# Reading the interface of a minibinder against a DUF1857 protein

The starting design is a helical minibinder of 77 residues, which lays its third helix and the following loop across the strands and a helix of its target, a bacterial DUF1857 domain-containing protein. All structures and effects on binding here come from computation, not experiment.

Target: MYALSHAIPVNPPGAEPALTREQVWRGLELKAENAMPFVDGMTQCDVDERSGNTLTRTITFRGTQHREKITLFAPVKVQFERLDGTGWIDNVIIESADGLLLTFTFGITFPGIAEGTAEEQAQGDNMRGAYTGAVAATLNRVRQMVRDGELA

Starting binder: SPLDPEEADIFFIRTIRDADENGLSDDEQLEANIEAYGLSSLSEEELAIIRRYFRQFVDFMALAGAAGEHSDEYLER

The two are predicted to dock like this:
Amino acid sequence: MYALSHAIPVNPPGAEPALTREQVWRGLELKAENAMPFVDGMTQCDVDERSGNTLTRTITFRGTQHREKITLFAPVKVQFERLDGTGWIDNVIIESADGLLLTFTFGITFPGIAEGTAEEQAQGDNMRGAYTGAVAATLNRVRQMVRDGELA
Amino acid sequence: SPLDPEEADIFFIRTIRDADENGLSDDEQLEANIEAYGLSSLSEEELAIIRRYFRQFVDFMALAGAAGEHSDEYLER
Repeated sequence: MYALSHAIPVNPPGAEPALTREQVWRGLELKAENAMPFVDGMTQCDVDERSGNTLTRTITFRGTQHREKITLFAPVKVQFERLDGTGWIDNVIIESADGLLLTFTFGITFPGIAEGTAEEQAQGDNMRGAYTGAVAATLNRVRQMVRDGELA
Repeated sequence: SPLDPEEADIFFIRTIRDADENGLSDDEQLEANIEAYGLSSLSEEELAIIRRYFRQFVDFMALAGAAGEHSDEYLER
């Protein structure tokens, strides 16, 4: 499995409005319930089941369907797991010496690439830029929703 | 990899944006951009790697919930 963690400041210099933990958490909750307003190219996001702090959903992104299990550890962590076992993501809101951070930690396997090989590492490294972009995009959407009065 | 890792994500994100603008599938637009970027002279093995990496890139975007647009400045690099 290829794994990487990336953390970004919730409120970098010049960020307006400044976001609270509660606002970031509310954004992550909304994305877990329905990701379509957050994700261009997503044409389906259906919650299939709920049990306690978990939900299972079916999404279609750019013509490909995926099934996911999502676990909410309010107001701290959202865990995403693909039901086919090919990937997971932990989104964690953390306190730090530099203020609030949003962390994305993921693990992924690549069909047709053996785990623990140089090829697995090389493929994961090729995707690093996309992962970094995706992390920033989540915060940008939450900040826009606060600015527009869609979040308190 | 036949692509520099730092350039691969720009190429793939550009391809996805171009597919939307042109009304093509992601795979159809990838083939057009392979030709337009002068990559069609690569070996069949290298082209197969690019196609596999692109599909995995799109699948990763779905997992990460990549809702945001990269800035036009980033994509024009």

Binder Phe60 sits among target Phe106, Ile108, Met127 and Tyr131, while binder Ile16, Asp20 and Asp26 surround target Arg62. Each step mutates the parent, meaning the best binder so far.

## Step 1

Q: If the parent acquires p.His70Ala, which way does binding move?

A: Probably nowhere; the prediction is flat and the parent stays. Loop residue His70 rests on target Gly133, whereas alanine finds no lasting partner. That contact may matter little, or new contacts from the binder's first helix may compensate.

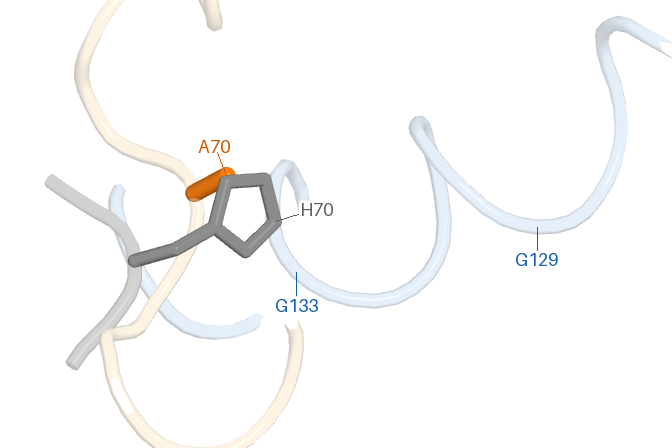
The p.His70Ala site, with the old side chain gray, the new one orange, and target Gly129 and Gly133 blue. Here and below, any dashes link polar atoms that lie close in one sampled model; a bond that most other predictions lack is treated as absent in the text.

## Step 2

Q: Does p.Tyr53Asp make the binder stickier?

A: Yes, it is predicted to be stickier and becomes the parent. In helix 3, tyrosine leans on target Gln123 and Asn126. Aspartate leaves Asn126 but stays against Gln123, adding a backbone hydrogen bond, and binder Arg52 reaches target Ile113. A smaller residue may let the helix settle better.

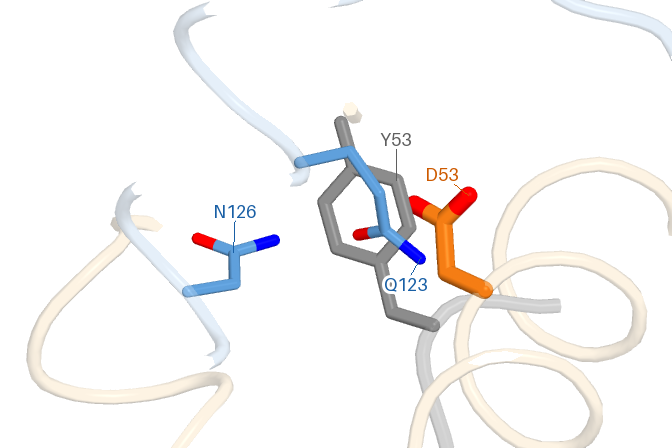
The p.Tyr53Asp site beside target Gln123 and Asn126.

## Step 3

Q: Does binding rise after p.Phe57Val/p.Asp59Gln/p.Gly65Ser?

A: No, predicted binding falls sharply. Val57 keeps phenylalanine's contact with target Met127 but loses Asn126. Gln59 retains aspartate's contacts without its negative charge beside target Arg82, and Ser65 gains a hydrogen bond to target Lys31. Lost bulk or charge could be responsible, but the effects are not separated.

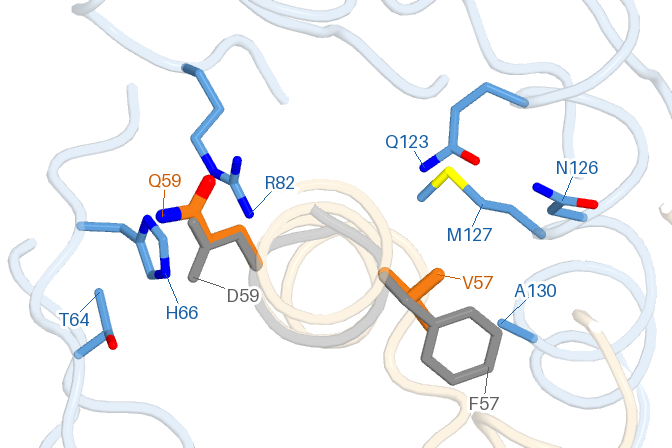
The p.Phe57Val/p.Asp59Gln sites with target His66, Arg82, Asn126 and Met127.

## Step 4

Q: Is p.Ala67Gly worth keeping for binding?

A: Not in this parent, where modelled binding barely changes. The loop alanine lies against target Val39 and Phe61; glycine only grazes Val39 and Asp40. Binder Phe60 gains contact with target Ala130, perhaps offsetting the loss.

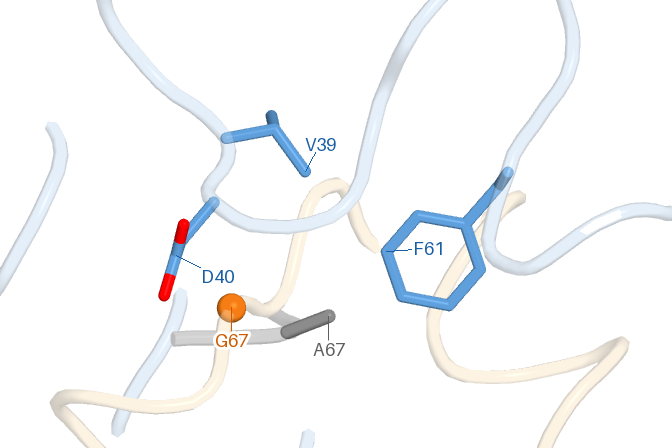
The p.Ala67Gly site near target Val39, Asp40 and Phe61.

## Step 5

Q: Is p.Asp53Phe/p.Asp59Leu/p.Glu69Phe likely to make the binder stickier?

A: No, it is predicted to be far less sticky. Phe53 reaches target Asn126 but gives up the backbone hydrogen bond to Gln123, Leu59 loses target His66, and Phe69 finds target Ala130. Replacing these acids with hydrophobic residues may cost more in polar interactions than it returns in packing.

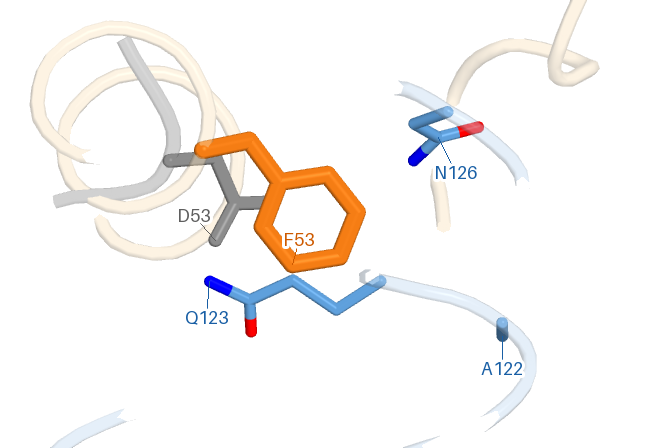
The p.Asp53Phe site with target Ala122, Gln123 and Asn126.

## Step 6

Q: Which way does binding move if the parent acquires p.Asp20Tyr?

A: Steeply downward, in the prediction. Asp20 in helix 1 forms a salt bridge with target Arg62, which the neutral tyrosine hardly reaches. The lost charge pairing is the likely cause.

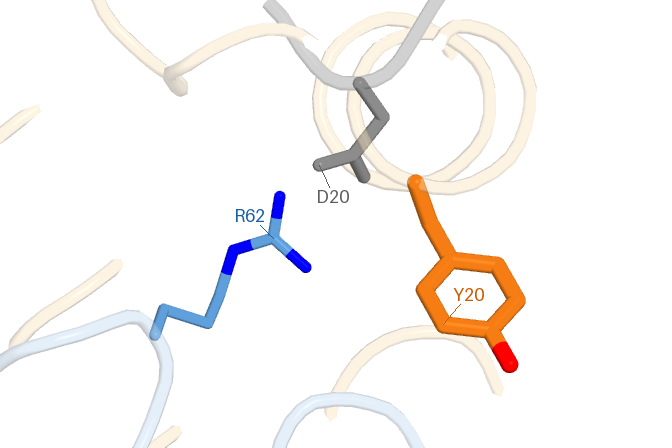
The p.Asp20Tyr site facing target Arg62.

## Step 7

Q: Does p.Gln56Asn/p.Gly65His/p.His70Tyr make the binder stickier?

A: Yes, predicted binding improves, and all three mutations enter the parent. Where Gly65 only skims the surface, histidine fits against target Lys31, Val39 and Phe80 and hydrogen-bonds to Arg57 and Glu68, as a ring that can both donate and accept allows. Tyr70 covers target Gly129 and bonds to the Ala130 backbone. Asn56 keeps the hydrogen bond to target Pro111 but loses that to Gln123, and binder Asp59 gains a salt bridge with target Arg82. The credit belongs to the set.

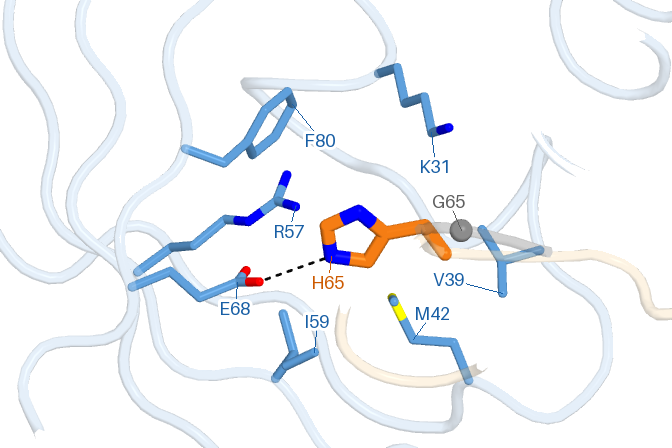
The p.Gly65His site among target Lys31, Val39, Arg57, Glu68 and Phe80.

## Step 8

Q: Does binding rise after p.Asp9Ser?

A: No, computed binding stays level. Asp9 in helix 1 brushes target Asn126 and Gly129, while serine hydrogen-bonds to the Asn126 backbone. Such a bond may simply replace one with water.

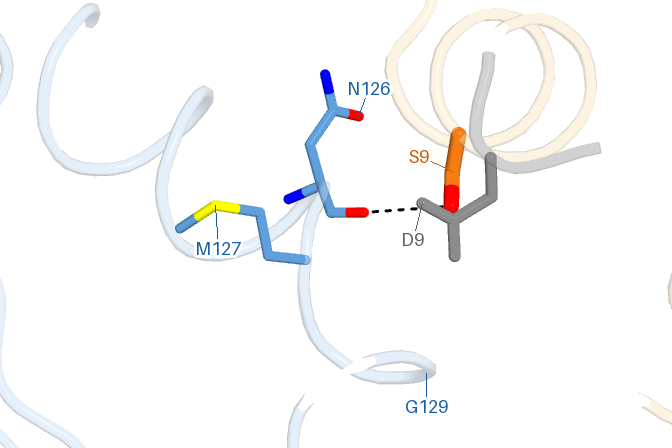
The p.Asp9Ser site near target Asn126, Met127 and Gly129.

## Step 9

Q: Is p.Asp9Thr/p.Arg52Asn/p.Ala64Ile worth keeping?

A: Not especially; expected binding hardly moves, and the parent stays. Ile64 fills a hydrophobic patch that alanine scarcely reaches, including target Ile89, Phe106 and Tyr131, and Thr9 bonds to the backbone of target Asn126. Asn52 trades arginine's salt bridge with target Glu119 for a hydrogen bond to the Pro111 backbone. Gains and losses may cancel.

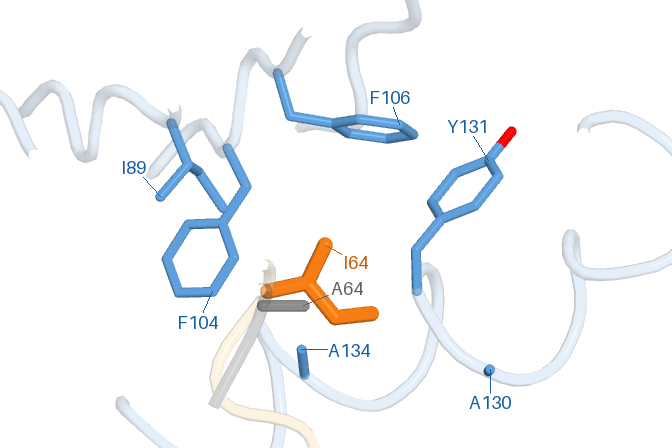
The p.Ala64Ile site among target Ile89, Phe106, Ala130, Tyr131 and Ala134.

## Step 10

Q: Is p.Asn56Met/p.Ala62Phe/p.Leu63Arg likely to tighten binding?

A: No, predicted binding is much weaker. Met56 loses the hydrogen bond to target Pro111. Phe62 extends beyond target Phe61 to Met42, Ile59, His66 and Glu68, and Arg63 brings positive charge near target Arg82. Binder Arg52 and Asp53 also lose contacts, suggesting that added bulk shifts the helix.

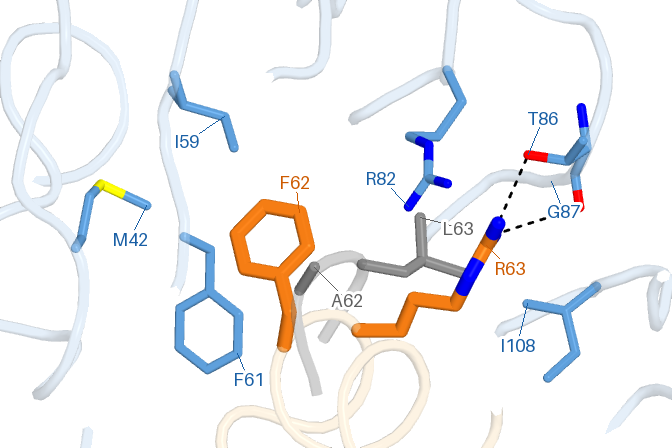
The p.Ala62Phe/p.Leu63Arg sites with target Met42, Ile59, Phe61, Arg82 and Thr86.

## Step 11

Q: Where does binding go if the parent acquires p.Ile16Lys?

A: It is predicted to drop a long way. Lysine preserves isoleucine's packing and backbone hydrogen bond with target Arg62, but sets a like charge beside it. Repulsion is the plausible explanation.

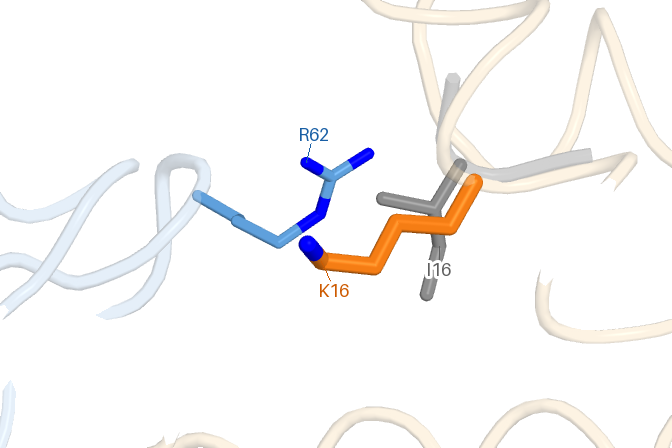
The p.Ile16Lys site beside target Arg62.

## Step 12

Q: Does p.Leu63Arg alone make the binder stickier?

A: No, it is modelled as about equally sticky. Arginine gives up leucine's contacts with target Gly87 and Ile89 and approaches the positive Arg82, but hydrogen bonds to target Thr86 may compensate. The loss in step 10 therefore probably involves the other mutations.

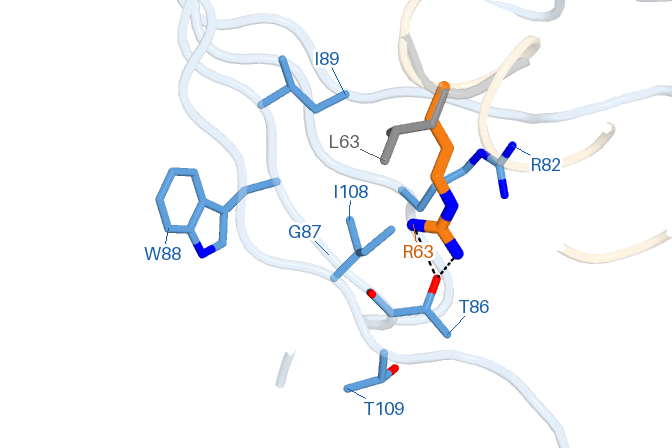
The p.Leu63Arg site with target Arg82, Thr86, Gly87, Ile89 and Ile108.

## Step 13

Q: Does binding rise after p.Leu63Pro?

A: No, computed binding falls. Of leucine's partners, proline keeps only target Ile89. Binder Asp59 loses its salt bridge, and binder Phe60 leaves target Phe106 and Ala130. Unlike leucine or arginine, proline lacks a backbone amide hydrogen and may distort the helix.

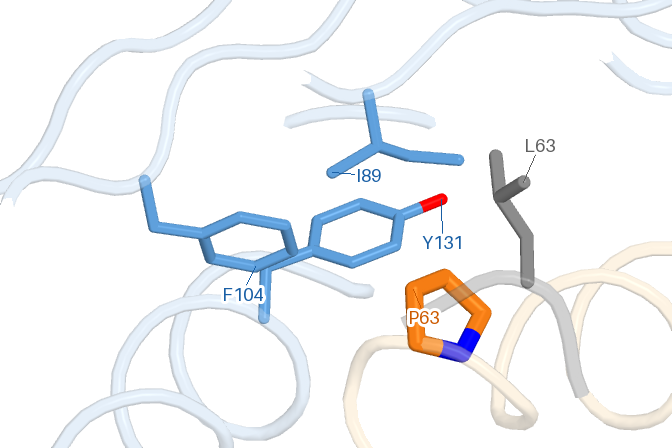
The p.Leu63Pro site, with the old binder laid onto the new pose, near target Ile89, Phe104 and Tyr131.

## Step 14

Q: Is p.Asp26Gly/p.Phe60Trp/p.Tyr70Arg worth adopting?

A: No, predicted binding declines greatly. Gly26 removes the salt bridge from helix 2 to target Arg62, and binder Ile16 loses its hydrogen bond there too. Arg70 drops the bond to target Ala130, while Trp60 keeps phenylalanine's partners. Steps 6 and 11 cast suspicion on the disruption around target Arg62, though no mutation is isolated here.

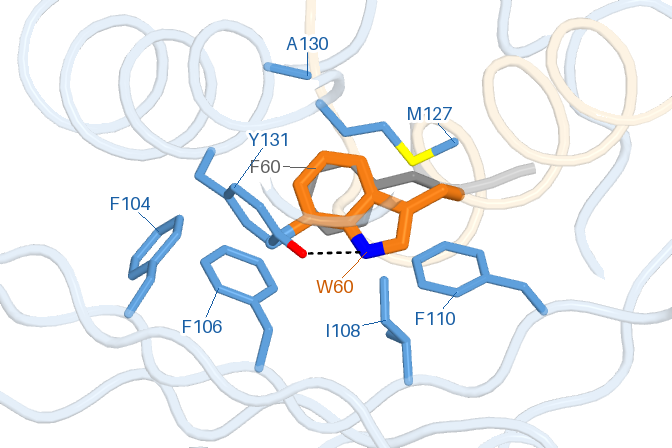
The p.Phe60Trp site among target Phe106, Ile108, Met127, Ala130 and Tyr131.

## Step 15

Q: Is p.Phe57Tyr/p.Phe60His/p.Ala67Arg likely to make the binder stickier?

A: No, it is expected to be less sticky. Tyr57 adds contact with target Asn126 and Arg67 settles on target Ala137, but His60 leaves target Phe106, Ala130 and Tyr131 for Phe110 and the Thr109 backbone. A polar ring may suit that hydrophobic pocket poorly, although the other mutations could contribute.

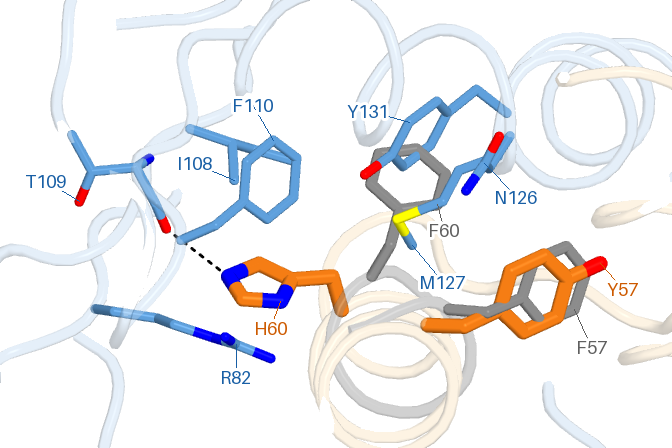
The p.Phe57Tyr/p.Phe60His sites with target Ile108, Thr109, Phe110, Asn126 and Met127.

## Step 16

Q: Which way does p.Asn56Arg/p.Ala62Gly/p.His65Gly move binding?

A: Far downward, by prediction. Arg56 still bonds to target Pro111 but exchanges Phe110 for Ile113. Gly62 loosens contact with target Phe61, and Gly65 forfeits histidine's packing and hydrogen bonds. Those losses, with glycine's tendency to weaken helices, may act together.

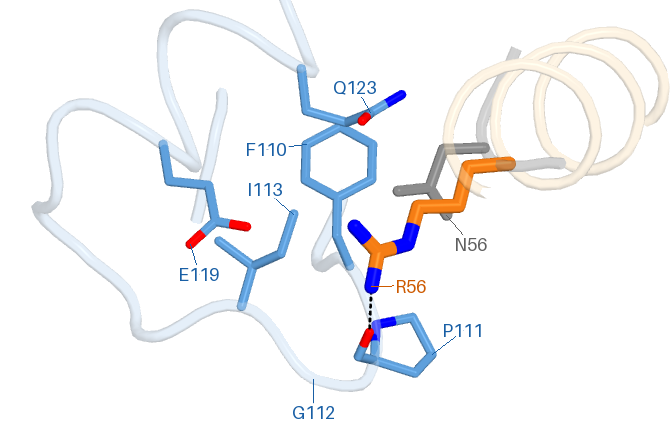
The p.Asn56Arg site near target Phe110, Pro111, Ile113 and Gln123.

## Step 17

Q: Does p.Asp59Gln alone make the binder stickier?

A: No, it is modelled as less sticky. Glutamine keeps the backbone hydrogen bond with target Arg82 but cannot form the salt bridge, which suggests that the charge matters.

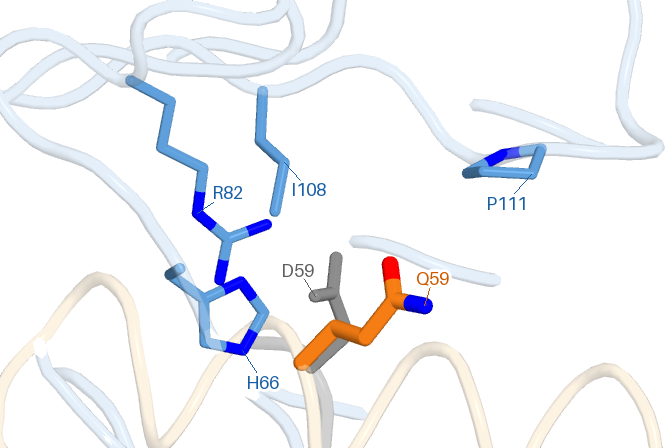
The p.Asp59Gln site with target His66, Arg82, Ile108 and Pro111.

## Step 18

Q: Does binding rise after p.Ala67Gly in the present parent?

A: Yes, predicted binding rises, and the mutation is kept. Alanine now only grazes target Ala137, and glycine just brushes target Val39 and Asp40, so these contacts do not explain the gain. The same mutation is neutral in step 4; perhaps flexibility helps once the binder's loop carries His65 and Tyr70.

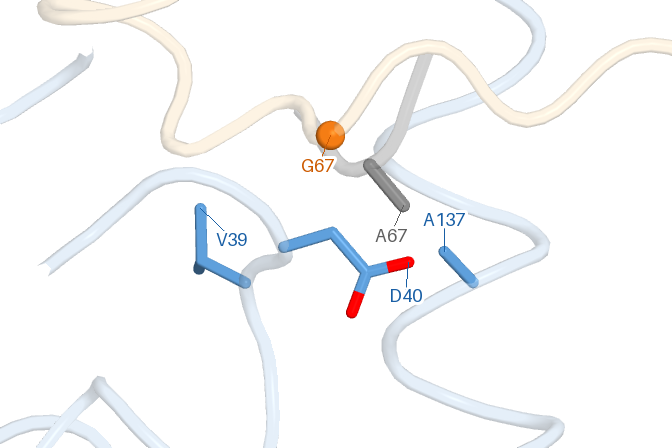
The p.Ala67Gly site near target Val39, Asp40 and Ala137.

## The resulting design

The best design carries p.Tyr53Asp/p.Gln56Asn/p.Gly65His/p.Ala67Gly/p.His70Tyr. It is predicted to bind far better than the start, with a confidently modelled interface.

Final binder: SPLDPEEADIFFIRTIRDADENGLSDDEQLEANIEAYGLSSLSEEELAIIRRDFRNFVDFMALAHAGGEYSDEYLER

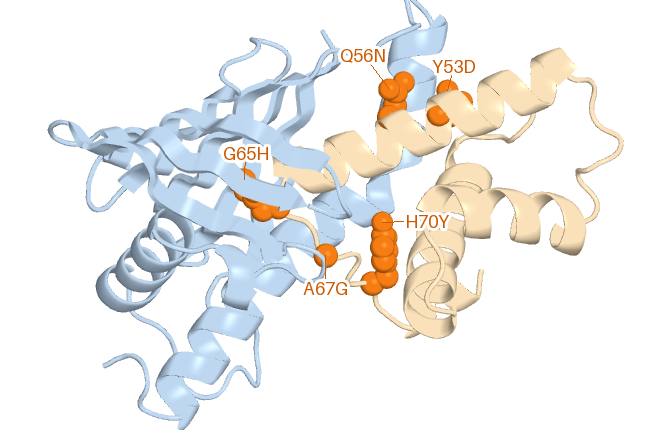
The whole final complex, with the target pale blue, the binder pale orange, and side chains that differ from the start as orange spheres.

## What this target wants

The predictions favor acids facing the target's arginines: binder Asp20 and Asp26 at target Arg62, and binder Asp59 at target Arg82. Along helix 3, they favor Phe60 in the hydrophobic pocket, supported by Phe57 and Ala62, with short polar residues at 53 and 56 and either leucine or arginine at 63. In the binder's loop, they favor the hydrogen-bonding rings of His65 and Tyr70 together with Gly67. The preferences at 26, 56, 57, 60, 62 and 65, and for Tyr70, rest on combined mutations and are less certain.

The clearest things to avoid, by these predictions, are a positive charge at binder position 16, removal of the acid at 20 or 59, and proline at 63.